# Mutating a minibinder against an archaeal HicA toxin

The target is HicA, an archaeal toxin of the bacterial toxin-antitoxin type.

Target sequence: MDTRTLIQYTLLCKREAGTSMAQKTRDGLKLKNVIKALERLNNVTIRRGANHPYVAFREAYPVPCPIAASTDARRMVVPWVKEAMGYQNSNQIYQALRNGEWN

Starting minibinder: DEEDEDYDEFYDRNFEDARELMMEALEMVEEYFEFAGENGRKGDEEAFEHILRWIEKLLELNGVDPKVREEFLRQFRELFERFKR

Co-folded model of the target and the binder:
Amino acid sequence: MDTRTLIQYTLLCKREAGTSMAQKTRDGLKLKNVIKALERLNNVTIRRGANHPYVAFREAYPVPCPIAASTDARRMVVPWVKEAMGYQNSNQIYQALRNGEWN
Amino acid sequence: DEEDEDYDEFYDRNFEDARELMMEALEMVEEYFEFAGENGRKGDEEAFEHILRWIEKLLELNGVDPKVREEFLRQFRELFERFKR
């Protein structure tokens, strides 16, 4: 599958899914818990995205982190926290996102 | 949700993994464009290169074919060039 076709397909999938108040990420984490954990991080702001119910931004860090039912938190949010915050333990991050609080 | 099999940072590779990763990468880039436009940062090439590096690492870790990765990154650069005008 070429990249141009994949981009077109991605846009169709987003349109059909719509923006919803889904309760969980693609990999099964409660959106509220993911948000609660991210809100505890220094200089992280959560706001509504253009195409996602939530997007995390960290001051002075260019990569935004969309958070929605379409988001795989293990694949996308955990690495975002590692890179943006300098944490080293992926499992610790994942558990915080799942539980909505840090140890 | 963690009662099932638990995978490390690697996932089983198949054709659906590449598509899903590119969908998520496109979603992140779209939010970047919206945020950058709102904050007057449409020409920030350093930030965009950082985003591309991050996406490339994600695709590589998940075994996406190098030719597909290169073409996808080329398309993202084309989008960025149109965006910053």

All structures and outcomes described here were computed, and none was measured in an experiment.

## Round 1: E20Q/E71D

With E20Q/E71D, predicted binding was essentially unchanged, and the starting design remained the current lead. In the binder's first helix, Glu20 had formed a salt bridge with the target's Arg26. Neutral Gln20 kept only the packing, while Asp71, in the third helix, hydrogen-bonded to the target's Thr3. The salt bridge was either dispensable or compensated for.

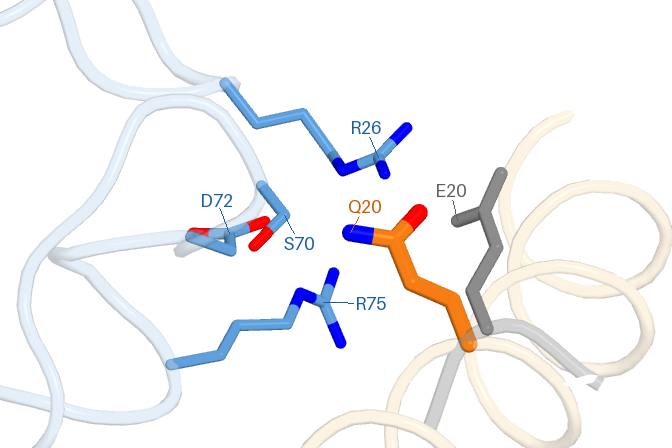
E20Q near the target's Arg26, with the old side chain gray, the new one orange and target residues blue. In every panel, a dashed line is a polar contact in that particular model; the discussion ignores those that don't recur across predictions.

## Round 2: A47E/I51T

A47E/I51T came out behind in the prediction and was dropped. In the binder's second helix, Ala47 and Ile51 had rested against the target's Pro62, with Ile51 also reaching Val63. The mutant could not be placed reliably, but charged and polar replacements plausibly suited this nonpolar loop poorly.

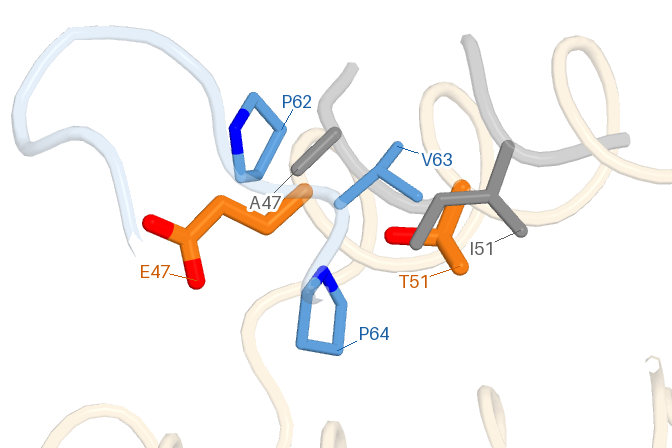
A47E and I51T beside the target's Pro62, Val63 and Pro64.

## Round 3: Y11D/E24A

Predicted binding was weaker for Y11D/E24A, so neither mutation was kept. The binder's Tyr11 had lain against the target's Arg74 and Arg75, while Glu24 had hydrogen-bonded to the backbone of the target's Asp72. The mutant's position was uncertain, though losing an aromatic ring or that hydrogen bond could have been costly.

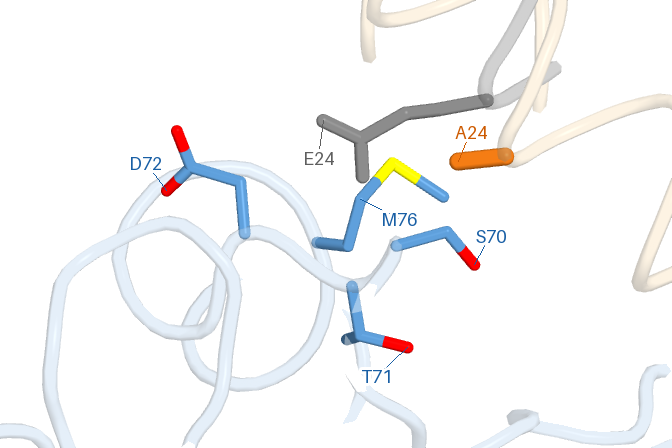
E24A near the target's Ser70, Thr71, Asp72 and Met76.

## Round 4: E30Y/F35I

E30Y/F35I finished level with the current lead in the prediction and was set aside. Glu30 had only grazed the target, whereas Tyr30 settled against its Asn51. Like Phe35, Ile35 met the target's Phe57. The binder also shifted, losing packing against the target's Leu6, Arg26 and Pro64, which may have canceled any gain.

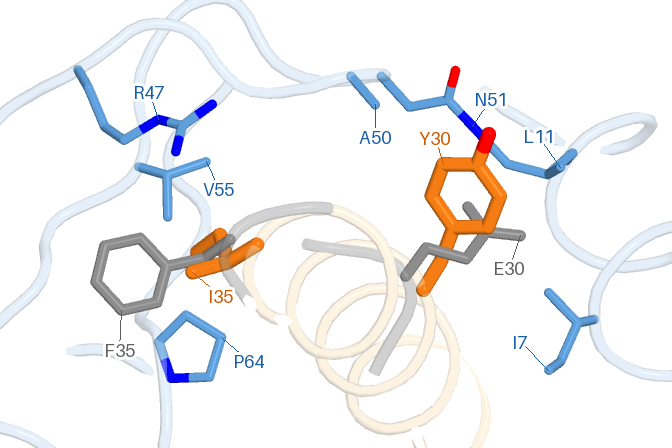
E30Y and F35I with target residues including Ala50, Asn51 and Val55.

## Round 5: E2S/E24N

Predicted affinity increased with E2S/E24N, which became the current lead. The binder's Glu24 had hydrogen-bonded to the backbone of the target's Asp72, at the price of bringing two negative charges together. Neutral Asn24 kept that bond and the contact with the target's Met76, and also bonded to the backbone of Ser70.

Binder position 2 had no lasting contact either way, so Asn24 was the likelier contributor, although untested alone. The gain came despite the loss of Asp17's salt bridge to the target's Arg75.

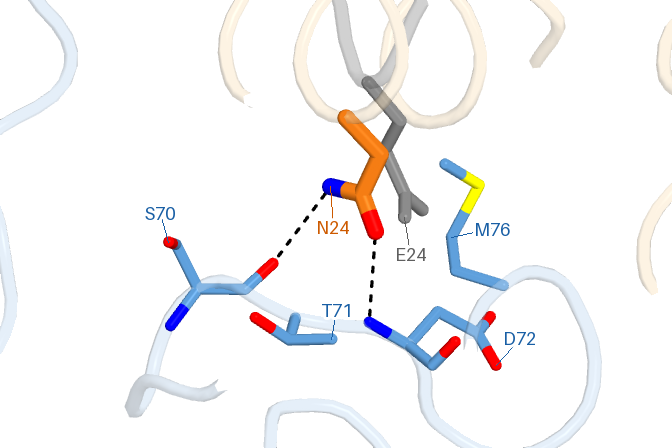
E24N beside the target's Ser70, Asp72 and Met76.

## Round 6: E34R/L61E

E34R/L61E was expected to be a stronger binder, and both mutations were carried forward. Like Glu34, Arg34 touched the target's Ala50, but it brought positive charge close to the target's Arg47. Binder position 61 stayed clear of the interface, and Glu31 lost backbone hydrogen bonds to the target's Asn51 and His52. Although Ile51 gained contact with the target's Pro62, these changes offered no clear explanation.

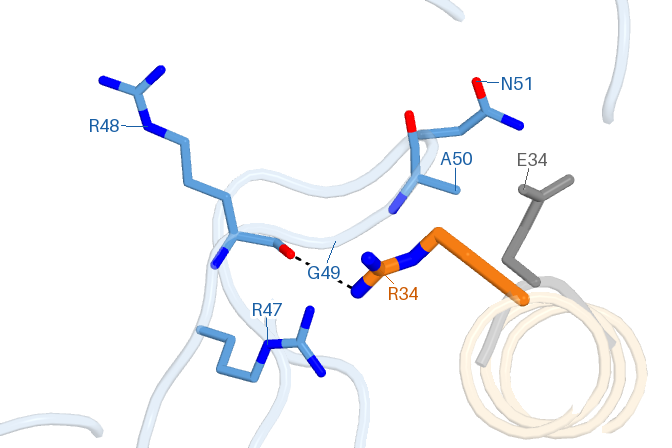
E34R alongside the target's Arg47 and Ala50.

## Round 7: F35Y/H50M/E71D

Predicted affinity held steady with F35Y/H50M/E71D, leaving the current lead in place. Tyr35 preserved the contact with the target's Phe57, and Met50 reached the target's Tyr61 as well as Pro62. The shorter Asp71 gave up Glu71's contact with the target's Thr3 and its salt bridge to Arg4. Small gains and losses may have balanced.

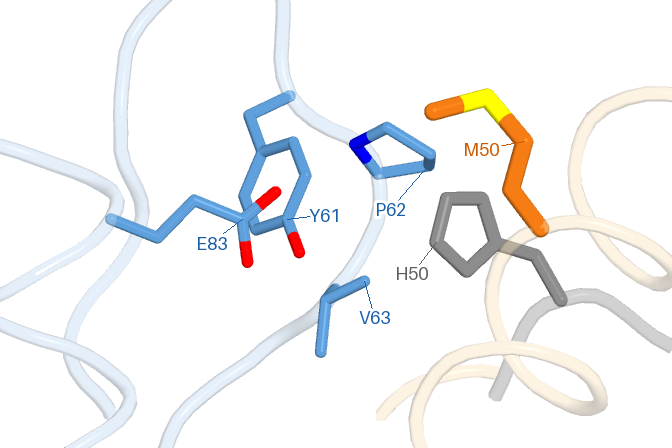
H50M near the target's Tyr61 and Pro62.

## Round 8: E20D/N62Q

E20D/N62Q fell far behind in the prediction and was discarded. Asp20 retained the salt bridge to the target's Arg26, and Gln62 kept Asn62's hydrogen bond to the target's Arg75 while adding packing there. Elsewhere, the binder's Ile51 and Trp54 lost touch with the target's Pro62 and Val63, respectively. Poorer nonpolar packing may have contributed, but the contacts hardly accounted for so large a drop.

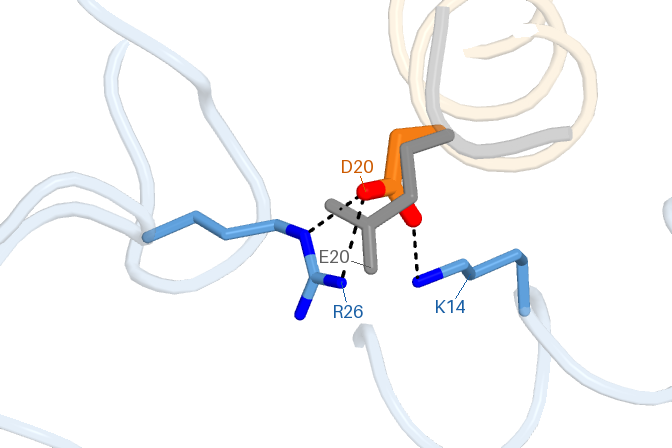
E20D with the target's Lys14 and Arg26.

## Round 9: L21N/E27N/E71R

Predicted binding was much weaker with L21N/E27N/E71R, and the current lead stood. No dependable arrangement of the complex emerged. Leu21 had leaned on the target's Arg75, Glu27 had touched the target's His52 and Pro66 and hydrogen-bonded to Ser70, and Glu71 had paired with the target's Arg4. Lost hydrophobic packing at 21 or charge reversal at 71 could have hurt, but the effects could not be separated.

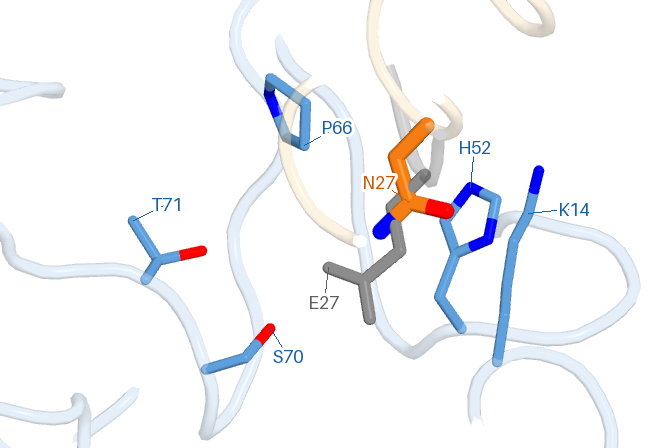
E27N among the target's His52, Pro66 and Ser70.

## Round 10: E20I/E27A/W54F

E20I/E27A/W54F came out ahead in the prediction and took over as the current lead. Ile20 lay against the target's Arg26 without a salt bridge. Ala27 still touched the target's His52 and Pro66 but could not hydrogen-bond to Ser70. Phe54 kept Trp54's contacts with the target's Val63, Pro79, Trp80 and Glu83, while losing Met76 and a hydrogen bond to Tyr61.

Those polar bonds therefore looked optional. Burying fewer polar groups may have helped, since they must shed water on binding, though no single mutation could be credited.

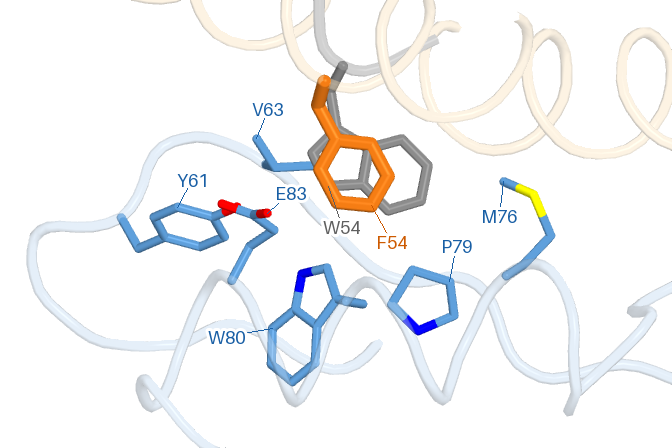
W54F beside the target's Val63, Pro79, Trp80 and Glu83.

## Round 11: M28Q/F54V

Predicted affinity decreased sharply with M28Q/F54V, which was not retained. Met28 had covered the target's Val63, Pro64 and Pro66. Gln28 hydrogen-bonded to the Pro64 backbone and still touched Pro66, but lost Val63. The small Val54 made none of Phe54's contacts. Together they probably left this hydrophobic surface underfilled, a loss the new hydrogen bond did not offset.

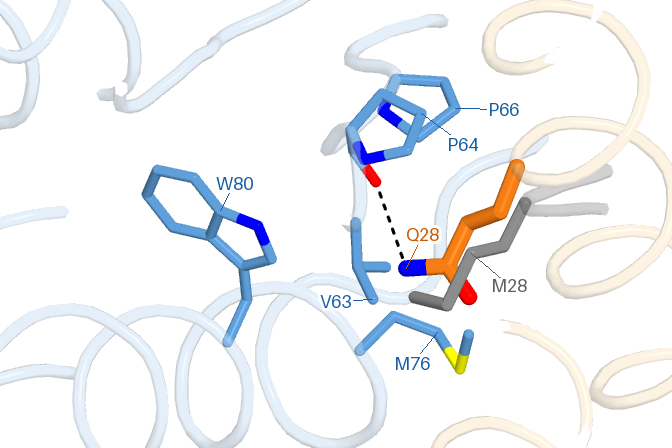
M28Q near the target's Val63, Pro64 and Pro66.

## Round 12: A18T/R34A

With A18T/R34A, predicted binding was stronger, making this the current lead. Binder position 18 made no consistent contact before or after. Ala34 only brushed the target's Ala50, where Arg34 had packed, and Glu31 regained a hydrogen bond to the backbone of the target's His52. That bond may have helped, but the source of the gain remained unclear.

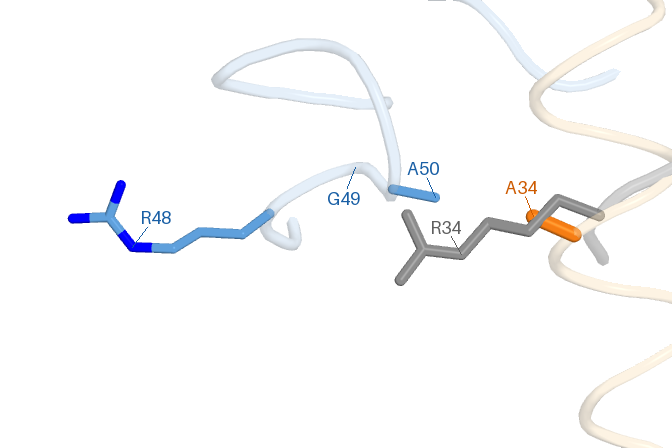
R34A next to the target's Arg48, Gly49 and Ala50.

## Round 13: M28I/A34R

M28I/A34R made little difference to predicted binding and was not adopted. Ile28 stayed on the target's Pro64 and Pro66 while exchanging Val63 for Met76, and Arg34 restored packing against the target's Ala50. Another hydrophobic residue seemed acceptable at 28, and the result cautioned against crediting the previous gain to Ala34 alone.

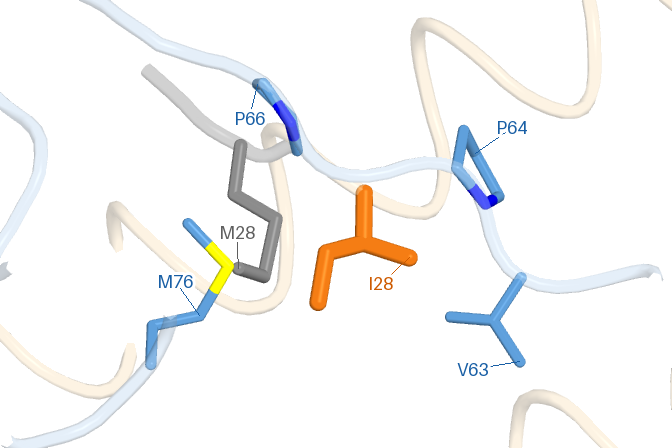
M28I with the target's Val63, Pro64, Pro66 and Met76.

## Round 14: L21F/M28I

L21F/M28I was expected to be a weaker binder, so the current lead stayed. Ile28 made the same contacts as in the previous round, and Phe21 replaced Leu21 against the target's Arg75. Because Ile28 had just been tolerated, suspicion fell on the bulkier, more rigid Phe21, although its contacts revealed no specific problem.

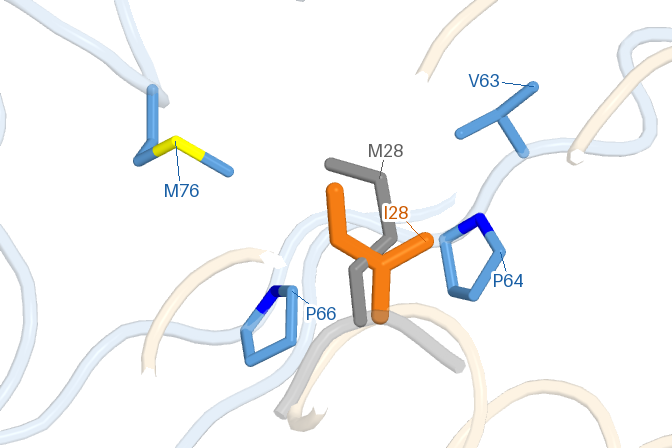
M28I amid the target's Pro64, Pro66 and Met76.

## Round 15: M28I/Y32H

The prediction put M28I/Y32H about even with the current lead, which was retained. Ile28 again reached the target's Met76 in place of Val63, and His32 rested on the target's Pro64 as Tyr32 had. Either flat ring apparently suited that proline. Extra contacts with the target's Gly49 and Pro62 brought no net benefit.

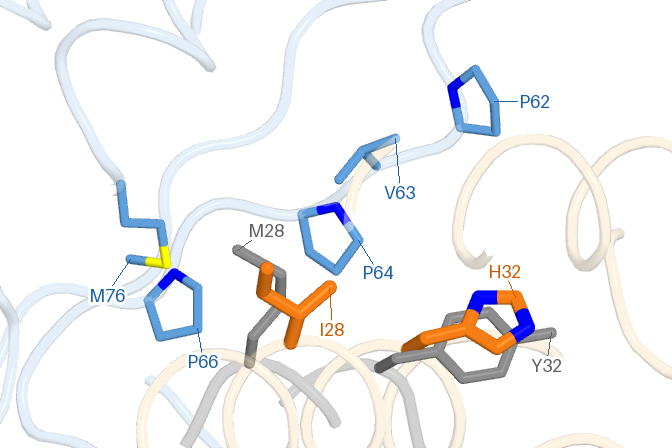
M28I and Y32H around the target's Pro64, Pro66 and Met76.

## Round 16: F15T/E31R

Predicted affinity decreased with F15T/E31R, and the pair was dropped. Glu31 had hydrogen-bonded to the backbone of the target's Ala50, Asn51 and His52, and to the His52 side chain. Arg31 kept some packing but lost all those bonds, and the binder shifted. Arginine cannot mimic a carboxylate accepting hydrogen bonds from backbone amides, making it the likelier cause. Binder position 15 never engaged the target, though F15T might have affected the fold.

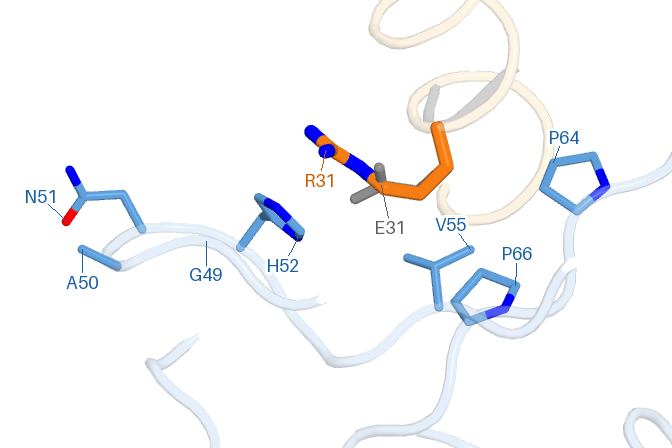
E31R at the target's Gly49, Ala50, Asn51 and His52.

## The final design

The best design overall came from round 12 and carried E2S/A18T/E20I/E24N/E27A/E34A/W54F/L61E. Its interface was modelled with confidence, and its predicted binding was far stronger than that of the start.

Final sequence: DSEDEDYDEFYDRNFEDTRILMMNALAMVEEYFAFAGENGRKGDEEAFEHILRFIEKLLEENGVDPKVREEFLRQFRELFERFKR

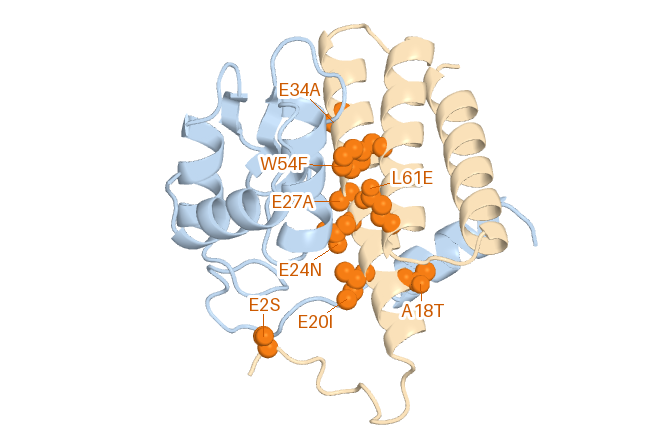
The final complex, with the target pale blue, the binder pale orange and side chains that differ from the start as orange spheres.

## What this target wants from a binder

The predictions favored two polar anchors on the binder's first helix: Glu31, accepting hydrogen bonds from the target's Ala50 to His52, and neutral Asn24, bonding to the backbone of the target's Ser70 and Asp72.

Around these, they favored hydrophobic coverage: methionine or isoleucine at binder position 28 against the target's Pro64 and Pro66, Ile51 against Val63, and an aromatic residue at 54 against Pro79 and Trp80. Leucine was preferred at 21, beside the target's Arg75. Binder positions 20 and 27 did well with isoleucine and alanine, while 32, 34 and 35 accepted several side chains.

Because mutations always came in groups, the cautions are inferences. The predictions argued against arginine at binder position 31, an acid near the target's Asp72, polar residues on its Pro62 to Pro66 stretch, and a small side chain at binder position 54.